Side-chain edits to an antibody Fv modelled against the Vibrio ferric uptake regulation protein

The starting design is an antibody Fv set against a largely helical face of the Vibrio ferric uptake regulation protein, an iron-responsive transcriptional regulator. All structures and effects on binding described here come from computational prediction, not measurement.

Target sequence: MDPTILEQIERICAERGVRLTPQRRRVFELICSNRRASSAYELLEQLKESEPQAKPPTVYRALDFLLEQGFIHRVESNNSFITCCSFNTQQHFFQLLICDKCGDVVELEDETLISLLANNAEKHGFKLTNNVIETHGECQACCSETK

Starting design: VH: QVQLQQSGPGLVKPSGTLSLTCAVSGALIDKDVWLSWVRQSPGRGLEWIGGIFIGAGPDYSPSLKSRVTMSVDQPKNQFSLHLTSVTAADTAVYYCARIGTLSEYWGQGTLVTVSS VL: DIQLTQSPSSLSVSVGDRVTITCRASQAIDDDLAWYQQKPGKAPKLLLYAANILRSGVPSRFSGSGSGTDFTLTISSLQPEDFATYYCQHYGDVSFFGGGTKVEIK

Modelled complex:
Amino acid sequence: MDPTILEQIERICAERGVRLTPQRRRVFELICSNRRASSAYELLEQLKESEPQAKPPTVYRALDFLLEQGFIHRVESNNSFITCCSFNTQQHFFQLLICDKCGDVVELEDETLISLLANNAEKHGFKLTNNVIETHGECQACCSETK
Amino acid sequence: QVQLQQSGPGLVKPSGTLSLTCAVSGALIDKDVWLSWVRQSPGRGLEWIGGIFIGAGPDYSPSLKSRVTMSVDQPKNQFSLHLTSVTAADTAVYYCARIGTLSEYWGQGTLVTVSS
Amino acid sequence: DIQLTQSPSSLSVSVGDRVTITCRASQAIDDDLAWYQQKPGKAPKLLLYAANILRSGVPSRFSGSGSGTDFTLTISSLQPEDFATYYCQHYGDVSFFGGGTKVEIK
Repeated sequence: MDPTILEQIERICAERGVRLTPQRRRVFELICSNRRASSAYELLEQLKESEPQAKPPTVYRALDFLLEQGFIHRVESNNSFITCCSFNTQQHFFQLLICDKCGDVVELEDETLISLLANNAEKHGFKLTNNVIETHGECQACCSETK
Repeated sequence: QVQLQQSGPGLVKPSGTLSLTCAVSGALIDKDVWLSWVRQSPGRGLEWIGGIFIGAGPDYSPSLKSRVTMSVDQPKNQFSLHLTSVTAADTAVYYCARIGTLSEYWGQGTLVTVSS
Repeated sequence: DIQLTQSPSSLSVSVGDRVTITCRASQAIDDDLAWYQQKPGKAPKLLLYAANILRSGVPSRFSGSGSGTDFTLTISSLQPEDFATYYCQHYGDVSFFGGGTKVEIK
């Protein structure tokens, strides 16, 4: 994990005129520190360790903020959240490798794959505005267990 | 398209139980959404009644906690409100809501009148 | 226990007016405040969350400000579709709504 990620997020928030409140920062930190995609329920339970009075809307409003600012992605297949690889304002295209056994997620940005998908879309008259590919399987660790 | 459809009796006798059901279509009720009930009366405005995550205990408004029960029927994709020992003060329009990330959907509202 | 006090309880205004509605919390709630719009016979609609973040699809004439205990919803130039009742809501602790502010045609 890039150790300057929080500084980058704070800079972007300042540039956009929005606030990275302690609670929004904490939810982002939880998502970053989790090695796998985290659900809203899991994030609420973790948040309660430091904020025992936290309620589900607290987490949903923080997630809404983080999603709208482009700091996290939603993994659509299981309604969980991971951090973005990059926080630039350009379109963000990536592939997710999701382990069905342990929930580990690997995020990939491959320029060749991105170009291929864009070209295929143009052949069918589509203009891509967003492209997230969710690929399911078993990670190396889980494959070793089932020998 | 996500829709919340409310059902239940619009007339309840004093000391009886108010029971309402909210059916969700176009999205699933899972452990990652907040299911809530809110009521509205002319003299009191909007009043949050309670909410529930699947797999976590419900959370109720302190003023109603002794009389309210919420439940989820996940197979039917429905959730329900029960309010006991009702009085005329419980006459209101009742709304259900489903709150998730970048999503918030409300039912159409049900007027429940407490009267003999 | 957090109480939200909205003022005024009603406003009589004309199209094009700048409208300001206040919400005061009985204790500090950081930015954990939402604003809802409700038209007669309809469910409330979320306009803003986190005190000043507009929901997607909400017109830019709506804005919010404040933190801690004092919050403001502003409509910079009122449109005919903005005549409604507005509610603030605290969502970071026990969920409470303010008493509402009815915005009416003068």

Numbering is sequential along each chain. Binder residues are marked VH or VL, and unmarked residues belong to the target. VH W34 and VH F53 cover a patch formed by Y41, L44, P56, P57 and Y60, while CDR-H3 reaches from the helix bearing Y60 and D64 to the strand residues R74 and F81. VL Y49 and VL Y91 flank R61, and the aspartates of CDR-L1 face R19 and R24. Each mutant is built on and compared with the incumbent, the best design so far.

The first mutant is VH D32->E/G57->A/L102->G. In CDR-H1, VH D32 makes a backbone hydrogen bond to Y60; VH G57 has no steady contact; and VH L102, in CDR-H3, lies against D64, L67 and E68. The mutant is a better predicted binder and becomes the incumbent. VH E32 adds hydrogen bonds to S39 and the backbone of A40 and Y41, while VH G102 retains only a backbone bond to D64 and VH A57 stays clear. Glutamate's longer reach is a plausible cause, although the edits are not separated.

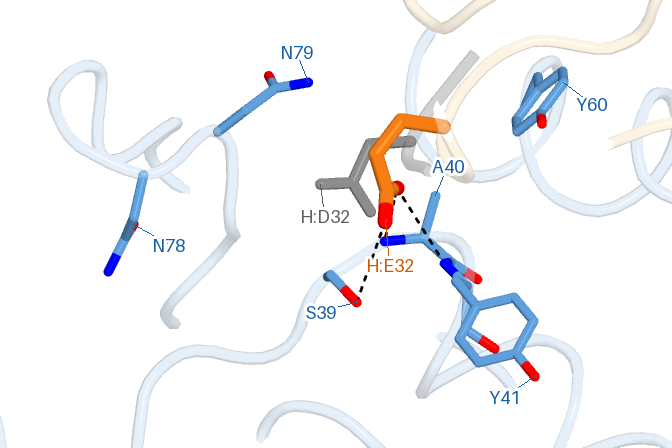
VH D32->E near S39, A40, Y41 and Y60, with the old side chain in gray, the new one in orange and target residues in blue. Here and below, any dashes link polar atoms that lie close in one sampled model; the discussion ignores those that don't recur across predictions.

VH E32->N/VL N52->T alters that glutamate and a CDR-L2 asparagine bonded to the backbone of G17. Computed binding goes down sharply. VH N32 keeps its bonds to A40 and Y60 but exchanges S39 and Y41 for N78 and N79, and VL T52 loses touch with the target. Either the shorter, neutral side chain or the missing G17 bond could be responsible.

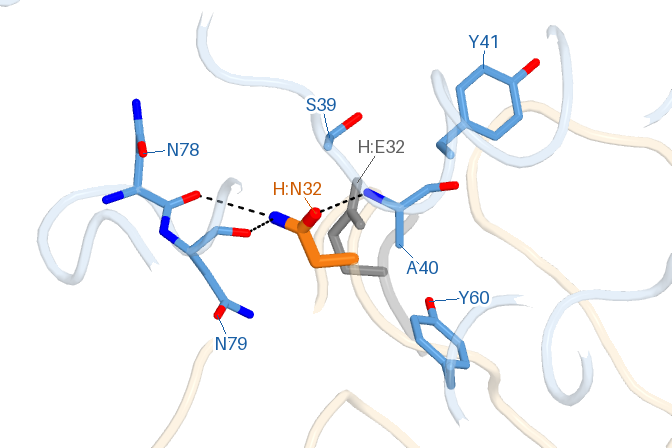
VH E32->N beside S39, A40, Y41, N78 and N79.

VL D31->A/Y49->M/D93->N replaces an aspartate paired with R19, a framework tyrosine lying over R61, D64 and F65, and a CDR-L3 aspartate that grazes Q53 and K55. This combination is predicted to bind worse. VL D30 takes over the R19 salt bridge and VL N93 bonds to Q53. VL M49 covers the same residues as tyrosine but cannot supply its hydrogen bond to the D64 backbone, which may contribute to the loss.

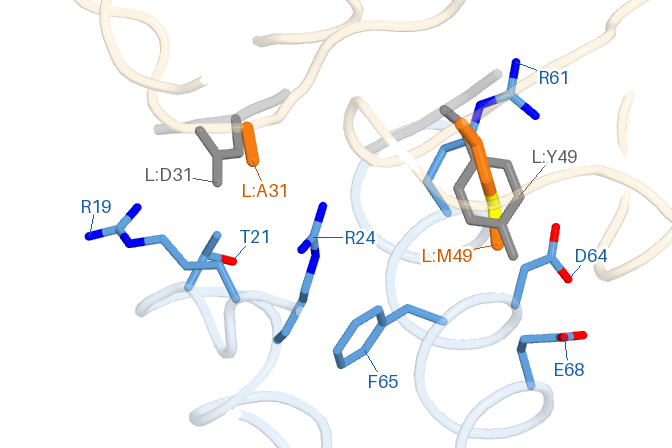
VL Y49->M and VL D31->A with R19, R24, R61, D64 and F65.

In VH W34->I/G102->E/VL D31->F, the residues replaced are the tryptophan against P56, P57 and Y60, the glycine bonded to D64, and the aspartate at R19. The predicted loss is large, and the complex cannot be modelled reliably. Removing a broad ring, placing an acid near D64 and giving up a salt bridge are all possible liabilities.

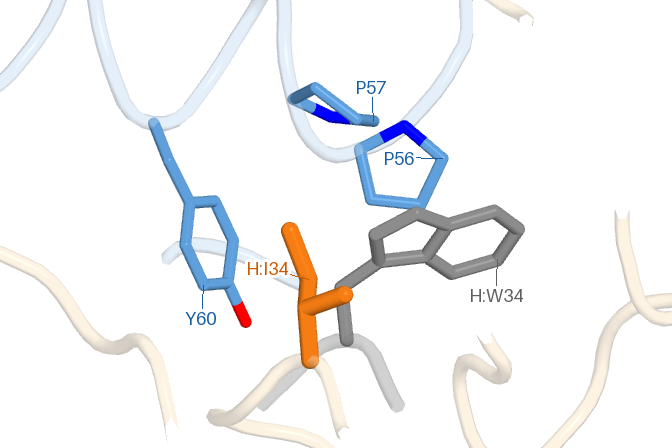
VH W34->I at P56, P57 and Y60.

The next mutant is VH K31->G/T101->K/G102->S. VH K31 rests on Y41, VH T101 sits among Y60, L63 and F81 while hydrogen-bonding to R74, and VH G102 adjoins D64. It is a far poorer predicted binder, with no trustworthy placement on the target. A long cation may fit badly in a largely nonpolar pocket bordered by arginine, though the other edits could share the blame.

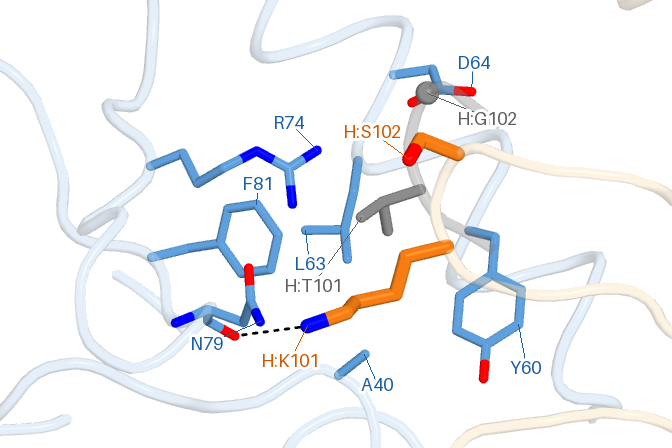
VH T101->K/G102->S near Y60, L63, D64, R74 and F81.

VH E32->Y/W34->G/VL N52->Y changes the glutamate bonded to S39, A40 and Y41, the tryptophan at the prolines, and the asparagine at G17. The set is computed to be strongly unfavorable. VH Y32 leans on S39, N78 and N79, VH G34 offers only a backbone bond to Y60, and VL Y52 meets V18 and R19. These contacts probably cannot replace the glutamate's hydrogen bonds and the tryptophan's cover of P56 and P57.

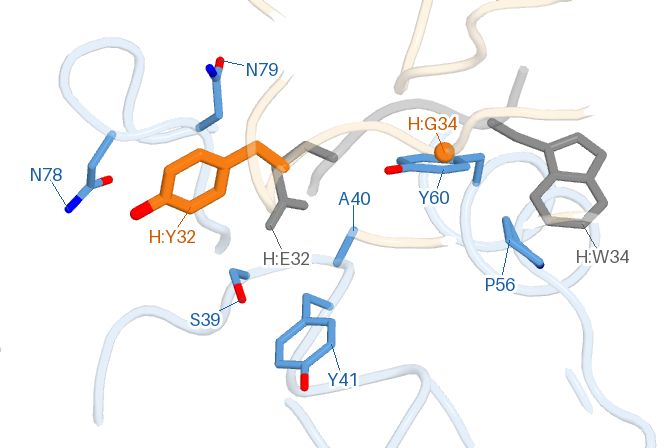
VH E32->Y/W34->G among S39, Y41, P56, Y60 and N79.

VH T101->V is a single edit to the threonine that touches Y60, L63 and F81 and bonds to R74 through both side chain and backbone. Computed binding goes up, and the edit is carried forward. Valine keeps the nonpolar contacts and the backbone bond, and now rests against R74. Since it has nearly the shape of threonine, with a methyl in place of the hydroxyl, the pocket appears to value nonpolar surface above the side-chain hydrogen bond.

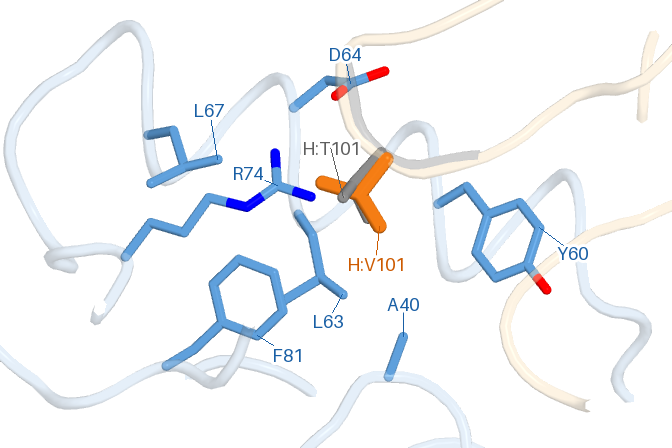
VH T101->V surrounded by Y60, L63, R74 and F81.

VL A50->Q enlarges a CDR-L2 residue that only brushes R24 and F65. The result is a predicted loss. Glutamine hydrogen-bonds to R24 and contacts R61, but the bonds from VL D30 to R19 and from VL Y49 to the D64 backbone disappear. The larger side chain may disturb its neighbors more than its own contacts repay.

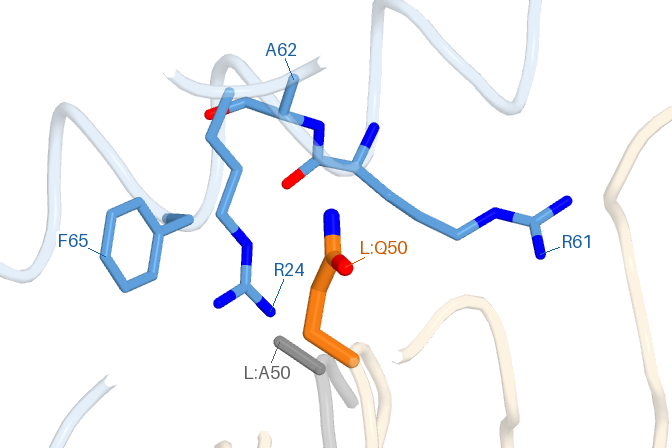
VL A50->Q near R24, R61 and F65.

VL D32->Y/D93->L exchanges an aspartate salt-bridged to R24 and the peripheral one near Q53 and K55. Computed binding is essentially unchanged, so the incumbent stays. VL Y32 bonds to T21, VL L93 touches Q53, and VL D31 picks up the R24 salt bridge. The neighboring acids of CDR-L1 seem able to substitute for one another.

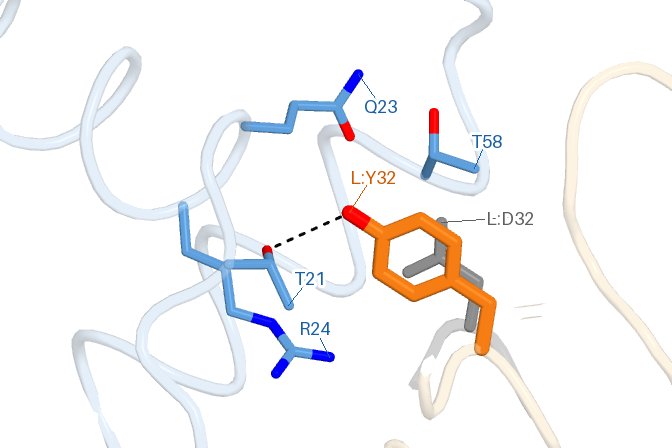
VL D32->Y beside T21 and R24.

VH E32->D/I99->Y/VL N52->S edits the glutamate at S39, A40 and Y41, a CDR-H3 isoleucine in light contact with Y60 and R61, and the asparagine at G17. This mutant is a poorer predicted binder. VH Y99 settles against Y60, but VH D32 misses S39 and A40, and VL S52 makes no lasting contact. That fits a need for glutamate's length, yet every mutant that replaces the glutamate up to this point also changes VL N52, so their contributions are confounded.

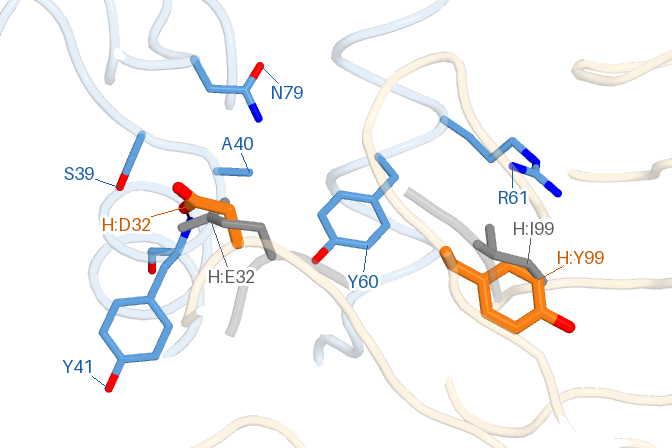
VH E32->D/I99->Y with S39, A40, Y41, Y60 and R61.

VH E104->D/VL D30->P/D93->Q involves the acids paired with R61 and R19, respectively, and the one near Q53 and K55. The edits are computed to be neutral overall and are not kept. VH D104 still reaches R61, VL P30 makes no stable contact, and VL Q93 skims K55. The shorter acid apparently suffices at R61, and the VL D30 salt bridge looks dispensable.

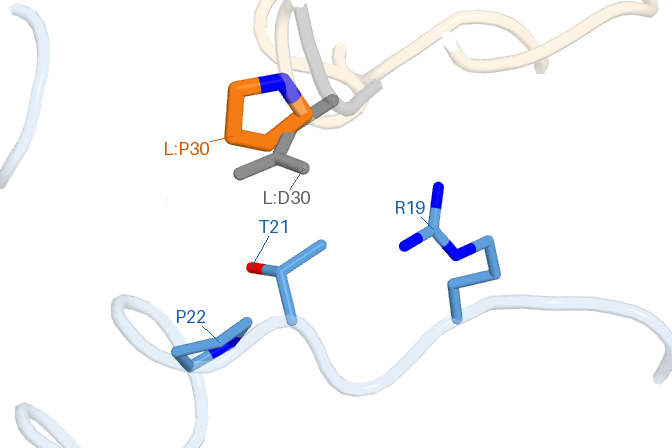
VL D30->P near R19, T21 and P22.

VH K31->L/F53->L changes the lysine on Y41 and the CDR-H2 phenylalanine against Y41, L44 and P56. The mutant is predicted to bind better and becomes the incumbent. Both leucines touch Y41, and VH L53 keeps P56 but not L44. The contacts alone do not explain the gain; compact aliphatic side chains may simply fit better around the tyrosine ring.

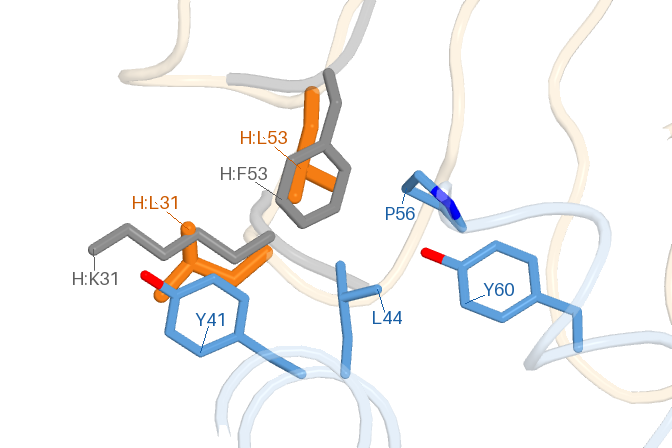
VH K31->L/F53->L around Y41, L44 and P56.

VH L31->V/L53->F/VL Y91->F alters both leucines at Y41 and a CDR-L3 tyrosine that contacts P57, T58 and R61. Computed binding goes down. VH V31 still touches Y41 and VH F53 regains L44, whereas VL F91 retains only P57. Weaker engagement of T58 and R61 may matter, as may the return of the bulkier ring at VH 53.

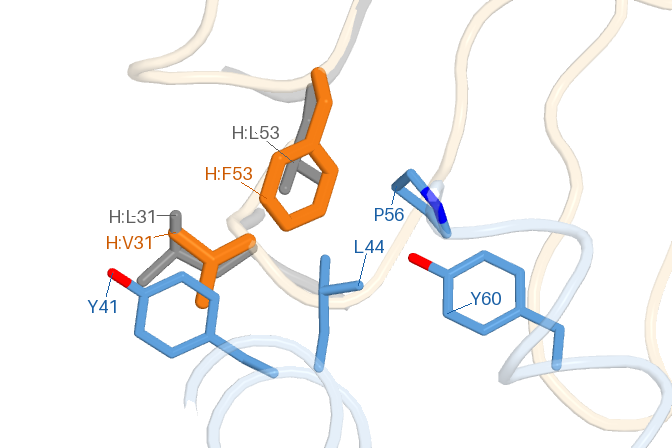
VH L31->V/L53->F beside Y41, L44 and P56.

In VH L31->R/G102->L/VL D93->S, the outgoing residues touch Y41, D64 and K55, respectively. Predicted binding stays about level, and the incumbent is retained. VH R31 still lies on Y41, VH L102 adds contact with D64 and L67, and VL S93 is only loosely near Q53 and K55. Unless the effects cancel, leucine at VH 102 is tolerated, which argues against crediting glycine with the first mutant's gain.

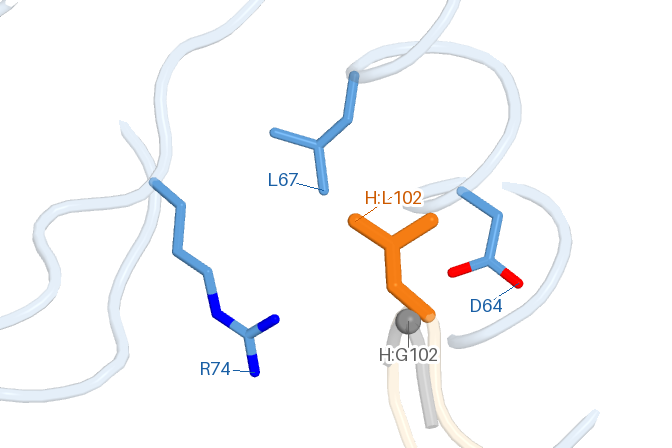
VH G102->L near D64, L67 and R74.

VH L31->R/I99->M/VL D93->S combines the same edits at the Y41 and K55 contacts with a change to the isoleucine bordering Y60 and R61. There is no clear predicted gain or loss, and the edits are dropped. VH M99 contacts P57, Y60 and R61, while VL Y91 loses its backbone bond to T58, so the changes may offset each other. Arginine again lies on Y41, suggesting that VH 31 need not be hydrophobic.

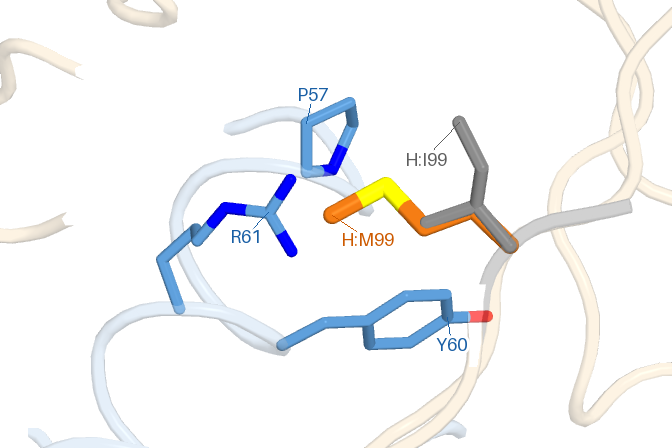
VH I99->M next to P57, Y60 and R61.

VH E32->M/V101->D/E104->W replaces the glutamate at S39, A40 and Y41, the valine in the L63 and F81 pocket, and the salt-bridge partner of R61. The mutant is predicted to bind far worse and yields no dependable model of the complex. It probably forfeits polar anchors while forcing a charge into a nonpolar site, but no individual edit can be singled out.

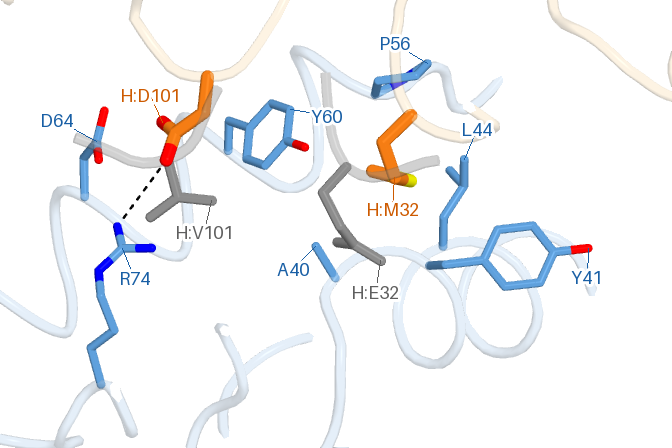
VH E32->M/V101->D with A40, Y41, Y60, D64 and R74.

VH L53->F/V101->A changes the leucine at Y41 and P56 and the valine enclosed by Y60, L63, R74 and F81. This pair brings a large predicted loss. VH F53 touches the same residues as leucine, while VH A101 keeps L63, F81 and the backbone bond but no longer lies against Y60 or R74. An underfilled pocket is a likely cause, although the phenylalanine may also contribute.

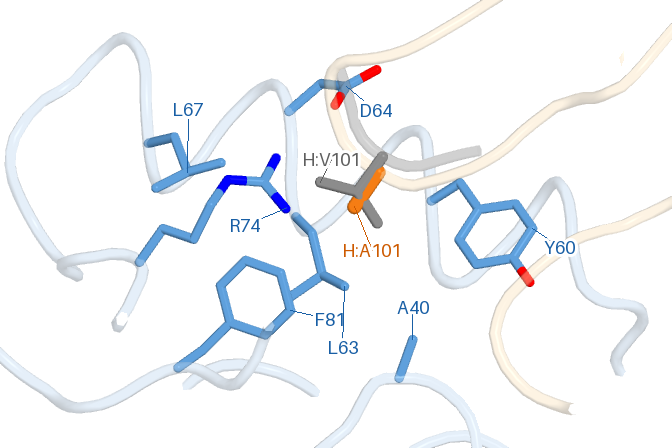
VH V101->A among Y60, L63, R74 and F81.

The best design overall is the incumbent carrying VH K31->L/D32->E/F53->L/G57->A/T101->V/L102->G, with VL unchanged. It is a far better predicted binder than the start, and its interface is modelled with confidence.

Final design: VH: QVQLQQSGPGLVKPSGTLSLTCAVSGALIDLEVWLSWVRQSPGRGLEWIGGILIGAAPDYSPSLKSRVTMSVDQPKNQFSLHLTSVTAADTAVYYCARIGVGSEYWGQGTLVTVSS VL: DIQLTQSPSSLSVSVGDRVTITCRASQAIDDDLAWYQQKPGKAPKLLLYAANILRSGVPSRFSGSGSGTDFTLTISSLQPEDFATYYCQHYGDVSFFGGGTKVEIK

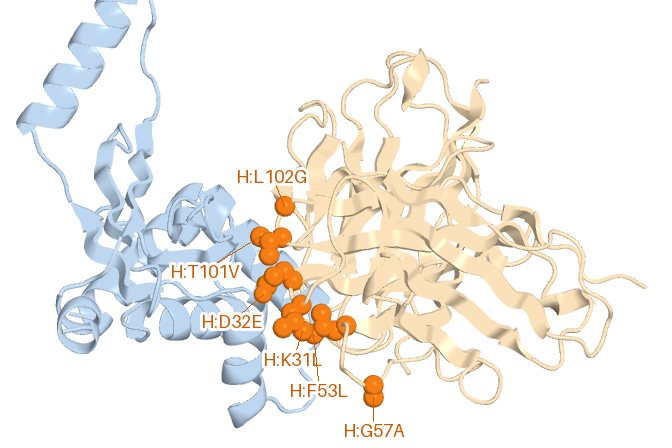
The final complex, with the target in pale blue, the binder in pale orange and side chains that differ from the start as orange spheres.

For this target, the predictions most directly favor a valine-sized nonpolar side chain at VH 101, filling the pocket of Y60, L63, R74 and F81. Evidence from combined edits also favors glutamate at VH 32 to reach S39 and the A40 and Y41 backbone, tryptophan at VH 34 over P56 and P57, and leucine at VH 53 against Y41 and P56. Around R61, the better designs keep an acid at VH 104 and tyrosines at VL 49 and VL 91, and they retain VL N52 at G17 and some CDR-L1 acid facing R19 and R24. VH 31, VL 30 and VL 93 appear more permissive. The predictions argue against a charged or undersized residue at VH 101, shrinking VH 34, replacing the VH 32 glutamate, and enlarging VL A50 to glutamine, where added hydrogen bonds come with lower computed binding.